# An antibody Fv against a Lachnospiraceae helix-turn-helix protein

A tyrosine on one of the target's helices marks this site, offering both an aromatic face for packing and a hydroxyl for hydrogen bonding. The target is a helix-turn-helix domain-containing protein from Lachnospiraceae, possibly a single domain of it. Every structure here is computed, and each gain, loss or tie is an estimate rather than a measurement.

Target: MPQTSHPISSDQEHAVLTVLSVADVAEYLCVGKNRVYELLNTGKLKGFRIGVAWKISQVALEAYILDASKL

Starting Fv: VH: EVQLVQSGAEVKKPGESLRISCKGSGYEDDDDYIEWVRQMPGKGLEWMGDILPIAGITNYSPSFQGHVTISADKSISTAYLQWSSLKASDTAMYYCARIDVDKDLGMEYWGQGTLVTVSS VL: DIVMTQTPLSLPVTPGEPASISCKSSQSLLHEIFNINLLTWYLQKPGQSPQLLIYWASNRDSGVPDRFSGSGSGTDFTLKISRVEAEDVGVYYCQNSLEGTFTFGQGTKLEIK

Structure prediction before any mutation:
């Protein structure tokens, strides 16, 4: 399971989703960060931004994997 | 020590082309953005756009879209700002700045600036 | 585009006295998920490149003296200097960075009178 590297607010105890960085996703998928940025830029991987930084929910990563695997 | 070193001052005539550079050093290869900021004489700061060199992705301020080209050569840690046809209104100081994507604190590191003077 | 409005544009101060600079944005800079205000303050000293002072509205960058403080949320932000020193002269800019785009305020020129 990918791990999050960012702080979440005081409500974190109620969250069911893990939020990942580009580095986390790159490590999980065993690809370079440039490929993750390409996926985010084209919309194939869904993410959202805080300032310039991308964040990716675990749900969005799992959806990408299922779609890319034709499942 | 993180440093951004910009190319030297330029004196140009309207209609000429120009490319100025911003060379980074003192950090490991990473997915940091390089920002370009214009400061017209006696005026404030204006964001022009940026590039993410690891992926070659550029973003432009609407005010500068189509007026300049931002590019990079990641093999030499250098970003570029380019005009195909300079105007007198392009006379300004141009800064590059670096944003650490992981920290995302803002423009933490700045180049020394490149003065571009465009006059007949 | 988000418009950033600073007041005052010129701020003469006596050394040792406090100073306060206002920055207002045309839209909220609060990131709802992380409860972070994407507002940054810079100082440009005479003849120098800008330098980062305050990030996320209230956090001092490394090496910034504790006489500088930032506050505010949403659309209204303030930079305060508790006791102005001669080295604080320059132009102060606020900047939004919402969604990876940037706009600067007009700048506030702080001068010793």

Antibody residues carry H: or L: for the heavy or light chain, numbered sequentially along each; target residues have no prefix. The heavy chain meets the helix bearing K33, N34, Y37 and N41, and both chains share the strands and turn from F48 to K55. Each round alters the template, the best design so far.

## The helix and the turn

Round 1 combines H:I54T, H:D104E, L:F34I and L:L38F. H:I54 packs against N34 and Y37, H:D104 hydrogen-bonds to the V52 and A53 backbone, L:F34 lies against F48, I50 and K55, and L:L38 touches I50. Computed binding goes down sharply. The variant has no reliable pose, and with four contacts disturbed, no single change can be blamed.

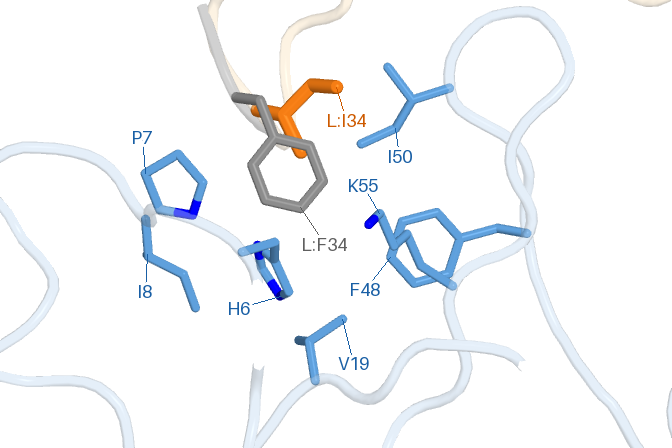
L:F34I near F48, I50 and K55, with the variant laid onto the earlier pose; old side chains are gray, new ones orange and target residues blue. Dashes in these pictures mark polar contacts in a single prediction; the text goes by what most predictions agree on, which may be fewer bonds.

Round 2 makes H:D31G and L:F102A. The aspartate forms a salt bridge with K33 and a hydrogen bond with Y37, while the phenylalanine rests on V52. The result is a much poorer predicted binder. Its placement is uncertain, plausibly because both changes strip away contacting side chains.

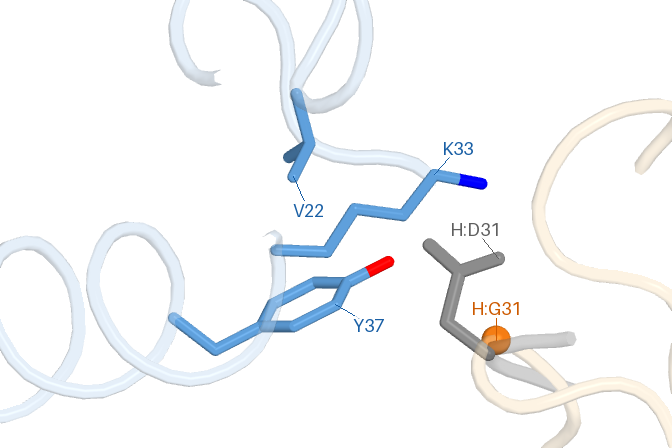
H:D31G with K33 and Y37.

In round 3, H:L52P replaces a leucine on Y37, and L:F102Y adds a hydroxyl to the ring on V52. Predicted affinity falls steeply, and no dependable pose emerges. Proline may distort CDR-H2, or the hydroxyl may fit badly beside the valine.

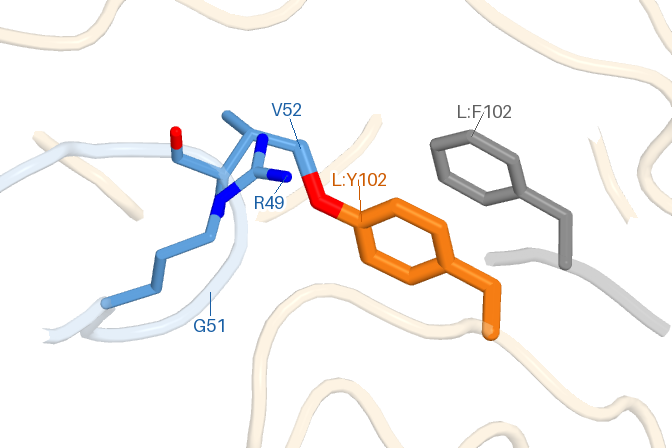
L:F102Y beside R49, G51 and V52.

Round 4 pairs H:Y33I with H:I54S. The tyrosine hydrogen-bonds to R49 and packs on V52; the isoleucine covers N34 and Y37. The modelled interaction gets weaker. The geometry is unresolved, but isoleucine cannot supply that hydrogen bond, and serine offers little packing surface.

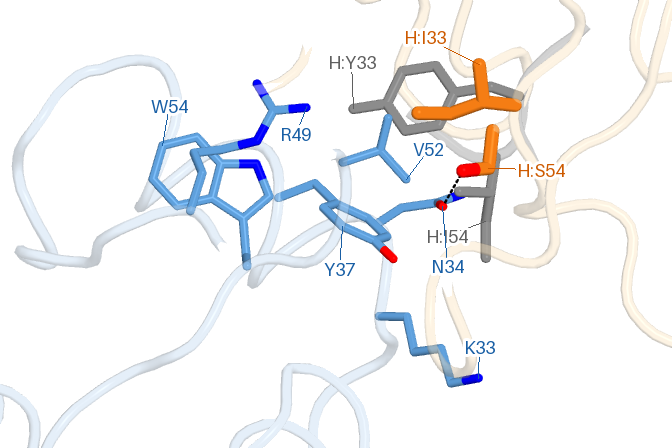
H:I54S and H:Y33I with K33, N34, Y37, R49 and V52.

Round 5 brings H:I54A, at the same helix contact, and L:I33V, where the isoleucine only grazes F48. Computed binding drops a long way, again without a trustworthy pose. Smaller residues at H:54 keep appearing in poorer designs, which suggests bulk matters, though none is tested alone.

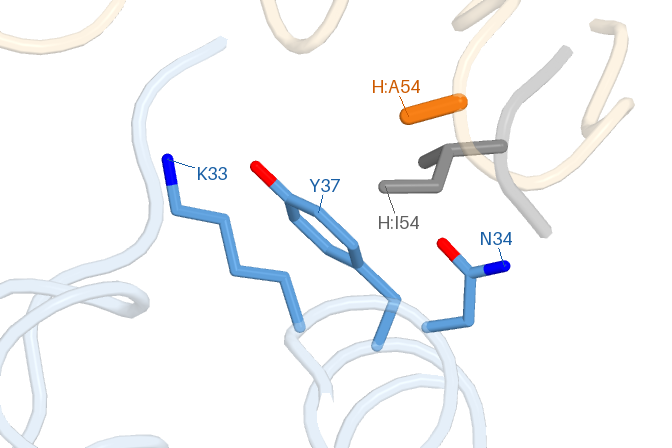
H:I54A with K33, N34 and Y37.

Round 6 swaps two isoleucines for their isomer: H:I54L on N34 and Y37, and H:I99L on V52. Predicted affinity falls. Both leucines keep those contacts and H:L54 adds K33, but H:D104 loses its backbone hydrogen bonds to V52 and A53. The altered branching at H:99 may shift CDR-H3.

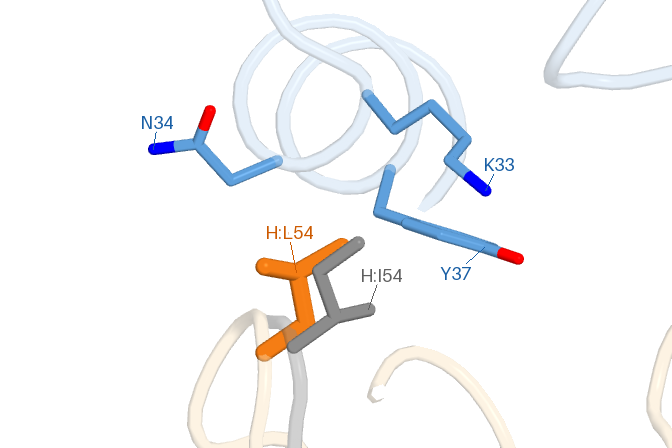
H:I54L against K33, N34 and Y37.

## CDR-H2 around Y37

Round 7 tests H:L52N alone, replacing the leucine packed against Y37. This is a better predicted binder and becomes the template. The asparagine hydrogen-bonds to Y37, and H:D104 gains packing on V52, while H:I57 slips off Y37. A small polar residue seems to suit the tyrosine's hydroxyl.

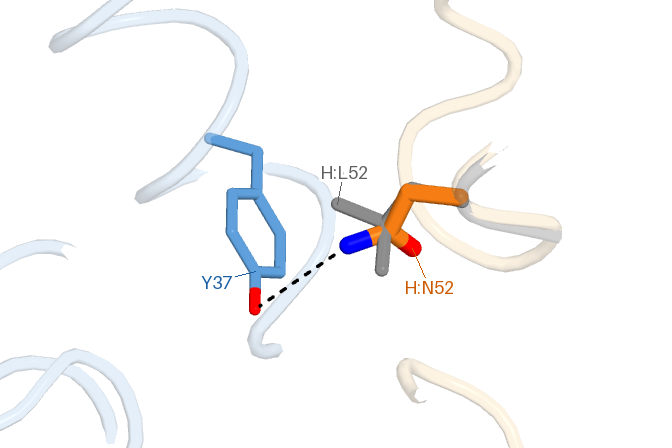
H:L52N next to Y37.

Round 8 retries H:I54L, with H:K103R. The isoleucine now touches K33, N34 and Y37; the lysine has no steady target contact. The modelled interaction gets stronger, and both changes are kept. Leucine makes the same contacts, arginine makes no lasting ones, and the H:N52 hydrogen bond disappears, so the contacts leave the gain unexplained. Leucine at H:54 is evidently not harmful in every setting.

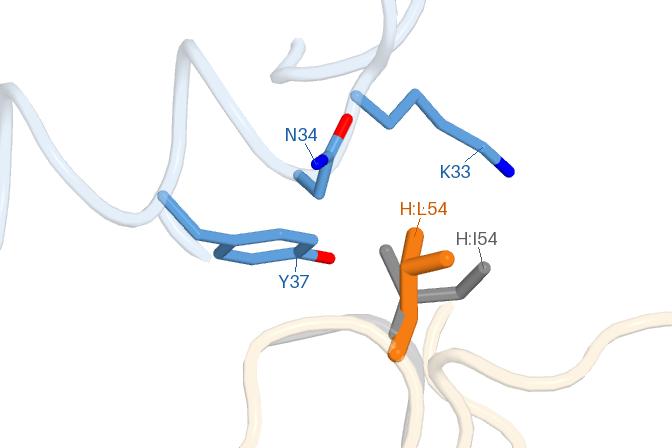
H:I54L alongside K33, N34 and Y37.

Round 9 joins H:I57M, at a residue packed on Y37 and N41, with L:S97T, at one that brushes I50 and G51. Computed binding goes down heavily. Methionine retains both helix contacts, and threonine skims only G51. Backbone hydrogen bonds from H:D104 to G51 and L:H31 to R49 vanish, as does H:D104 packing on V52, suggesting a poorer fit along the turn.

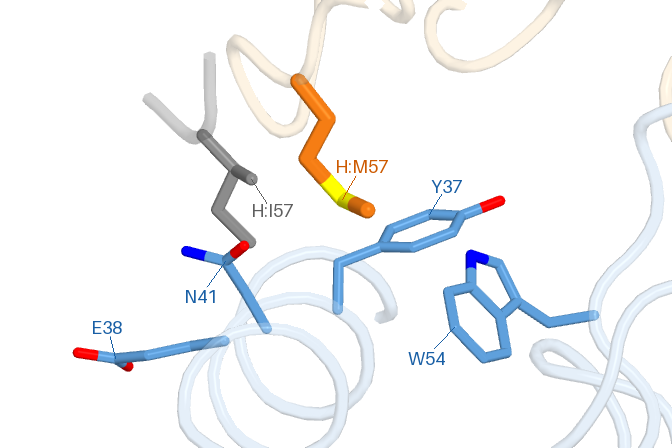
H:I57M near Y37 and N41.

## CDR-L1, CDR-H3 and the strand face

Round 10 introduces H:D102E, which replaces a residue without steady contact, and L:F34Y, at the ring on F48, I50 and K55. Predicted affinity rises, and both enter the template. Tyrosine keeps all three partners, the glutamate makes no steady contact, and H:N52 now packs on Y37. Which change helps is unclear.

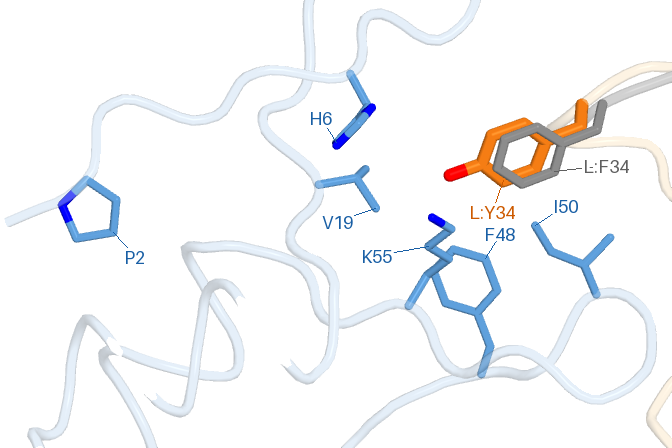
L:F34Y with F48, I50 and K55.

Round 11 makes H:I57S, L:Y34D, L:I36V and L:L98R. H:I57 covers Y37 and N41, L:Y34 covers F48, I50 and K55, and the other two lightly touch I50. The variant is a poorer predicted binder. Serine only grazes N41, aspartate and arginine only graze I50, valine loses contact, and L:E99 leaves R49. Reduced nonpolar packing on both patches is the likely cost.

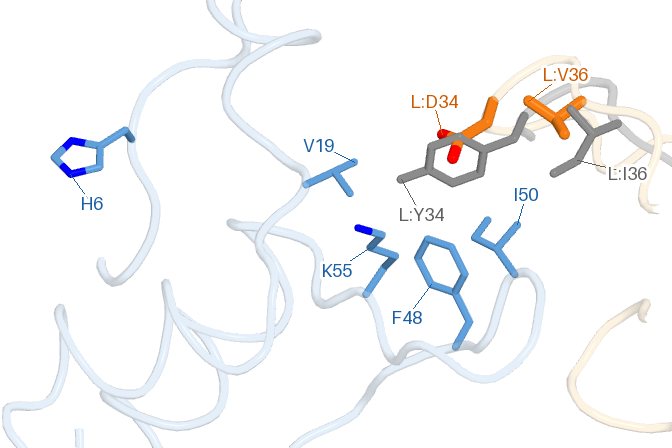
L:Y34D and L:I36V near F48, I50 and K55.

Round 12 combines H:D32Y, H:T58S, H:D104N and L:I36L. The first two positions lack steady contacts, H:D104 packs and hydrogen-bonds along the G51 to A53 backbone, and L:I36 brushes I50. Computed binding goes up, so all four carry forward. H:N104 bonds to the I50 and V52 backbone and packs on M1, while L:L98 gains a backbone hydrogen bond with G51. The other new side chains engage no more than before. Lost are the H:D31 salt bridge and packing by H:N52 on Y37 and H:L54 on N34. An amide can both donate and accept hydrogen bonds, which may suit the turn, but its contribution is not isolated.

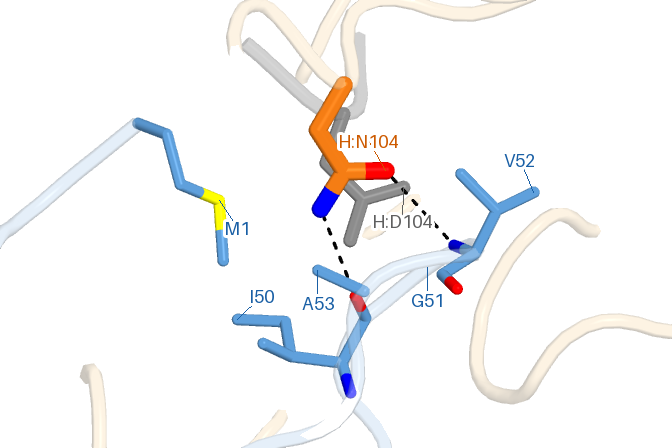
H:D104N with M1, I50, G51, V52 and A53.

## Around I50 and the edge of CDR-H2

Round 13 tries L:Y34F, on F48, I50 and K55, with L:L38M, on I50. Predicted affinity holds about level, and the template stays. Both residues keep their partners, and phenylalanine adds T4; H:L54 regains N34 as H:I57 leaves Y37. The hydroxyl at L:34 looks dispensable.

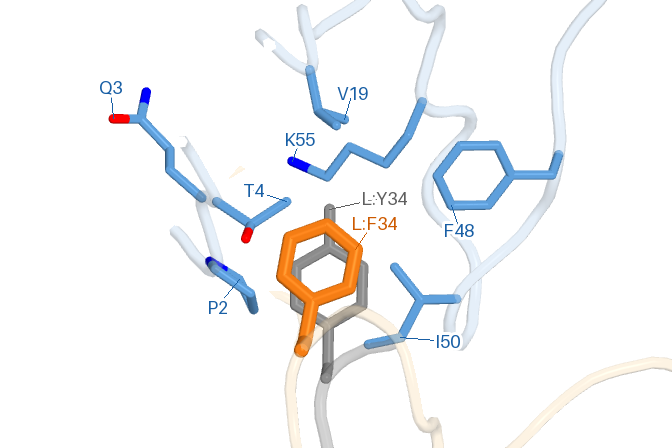
L:Y34F with T4, F48, I50 and K55.

Round 14 couples H:G56L, at a glycine without steady contact, with L:L38M at the I50 contact. The modelled interaction is essentially unchanged. Methionine stays on I50, and the new leucine finds no partner. H:L54 replaces H:I57 on Y37, and G51 trades its L:G100 hydrogen bond for packing with L:F102, shifts that may cancel.

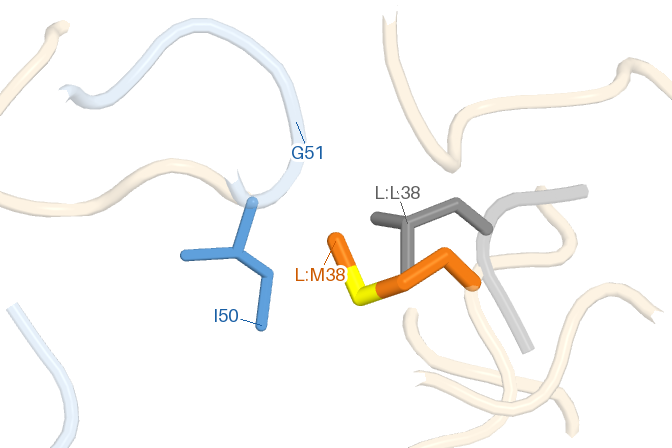
L:L38M beside I50 and G51.

Round 15 makes H:P53L, H:E102D, L:Y34F and L:E99Y. The proline has no steady contact, H:E102 skims M1, L:Y34 occupies its usual patch, and L:E99 skims R49 and G51. Computed binding stays about the same. Phenylalanine adds V19, L:Y99 remains peripheral, and neither new heavy-chain residue holds a contact. The K33 salt bridge returns, along with packing on Y37 by H:N52 and H:L54, so extra contacts need not bring a predicted gain.

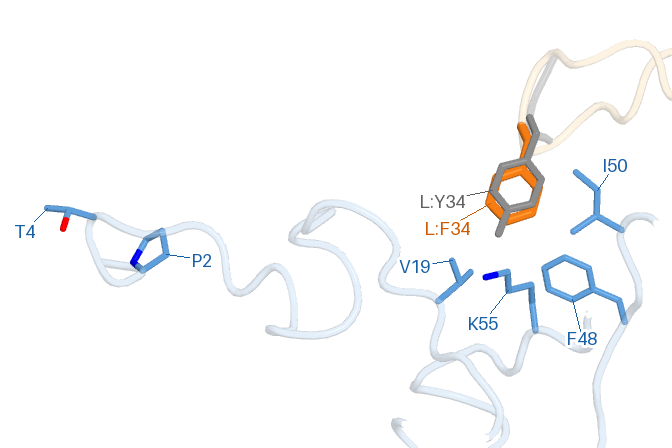
L:Y34F with V19, F48, I50 and K55.

Round 16 isolates H:G56L, where glycine makes no steady target contact. It is neither a better nor a poorer predicted binder. Leucine also stays clear of the target, probably explaining the tolerance.

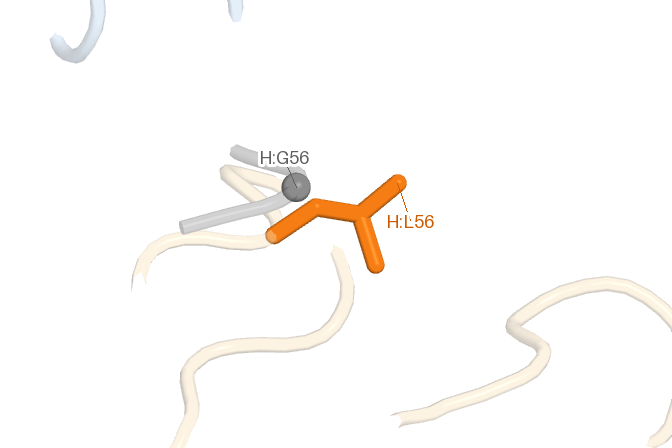
H:G56L, with no target residue close enough to draw.

Round 17 makes only L:Y34R, replacing the ring on F48, I50 and K55. Predicted affinity falls sharply. Arginine retains just I50, and H:I57 loses Y37. The likely causes are the missing aromatic surface and a positive charge near K55.

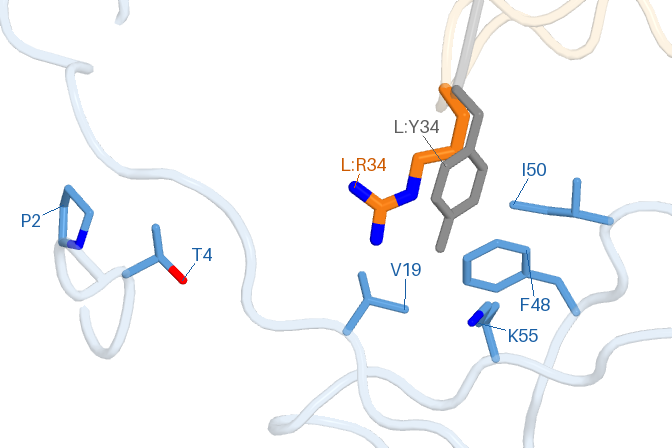
L:Y34R near F48, I50 and K55.

Round 18 takes L:L38M by itself, at the leucine on I50. Computed binding shows no clear change. Methionine keeps I50, G51 again exchanges its L:G100 bond for L:F102 packing, and H:I57 leaves Y37. Either flexible nonpolar side chain appears adequate.

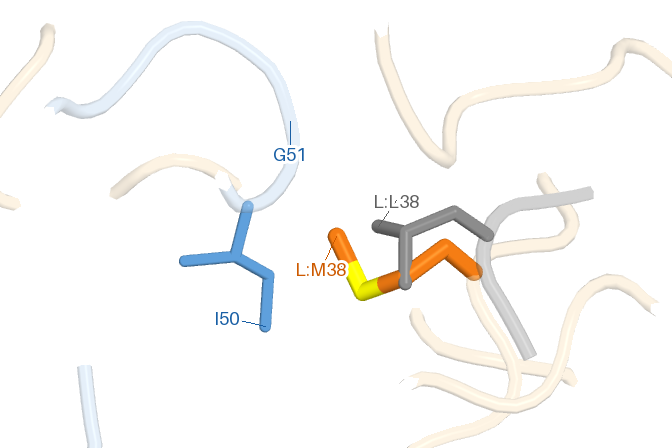
L:L38M against I50, with G51 nearby.

## What the target favors

The best design is the round 12 template, a far better predicted binder than the start, with a confidently modelled interface. It carries H:D32Y, H:L52N, H:I54L, H:T58S, H:D102E, H:K103R, H:D104N, L:F34Y and L:I36L.

Final Fv: VH: EVQLVQSGAEVKKPGESLRISCKGSGYEDDDYYIEWVRQMPGKGLEWMGDINPLAGISNYSPSFQGHVTISADKSISTAYLQWSSLKASDTAMYYCARIDVERNLGMEYWGQGTLVTVSS VL: DIVMTQTPLSLPVTPGEPASISCKSSQSLLHEIYNLNLLTWYLQKPGQSPQLLIYWASNRDSGVPDRFSGSGSGTDFTLKISRVEAEDVGVYYCQNSLEGTFTFGQGTKLEIK

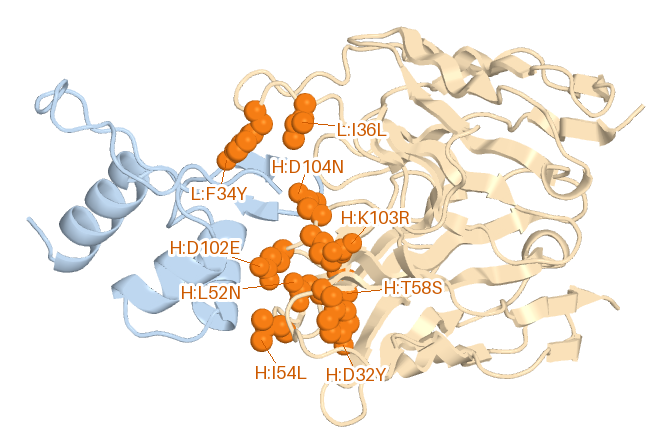
The final complex, with the target pale blue, the binder pale orange and side chains that differ from the start as orange spheres.

On the strand face, the predictions favor an aromatic ring, tyrosine or phenylalanine, at L:34 over F48, I50 and K55, and leucine or methionine at L:38 on I50. The turn takes backbone hydrogen bonds from H:N104, L:H31, L:L98 and L:G100. H:Y33, H:I99 and L:F102 enclose V52, with H:Y33 also bonding to R49.

On the helix, they favor H:D31 bonding to Y37, asparagine over leucine at H:52, and sizeable aliphatic residues at H:54 and H:57, with isoleucine at the latter. The K33 salt bridge appears optional, and H:56 tolerates added bulk.

The clearest thing to avoid is arginine at L:34. Aspartate there, shrinking the residues on the helix, replacing L:F102 and disturbing the turn's backbone bonds also accompany weaker predicted binding, although that evidence comes from combined changes.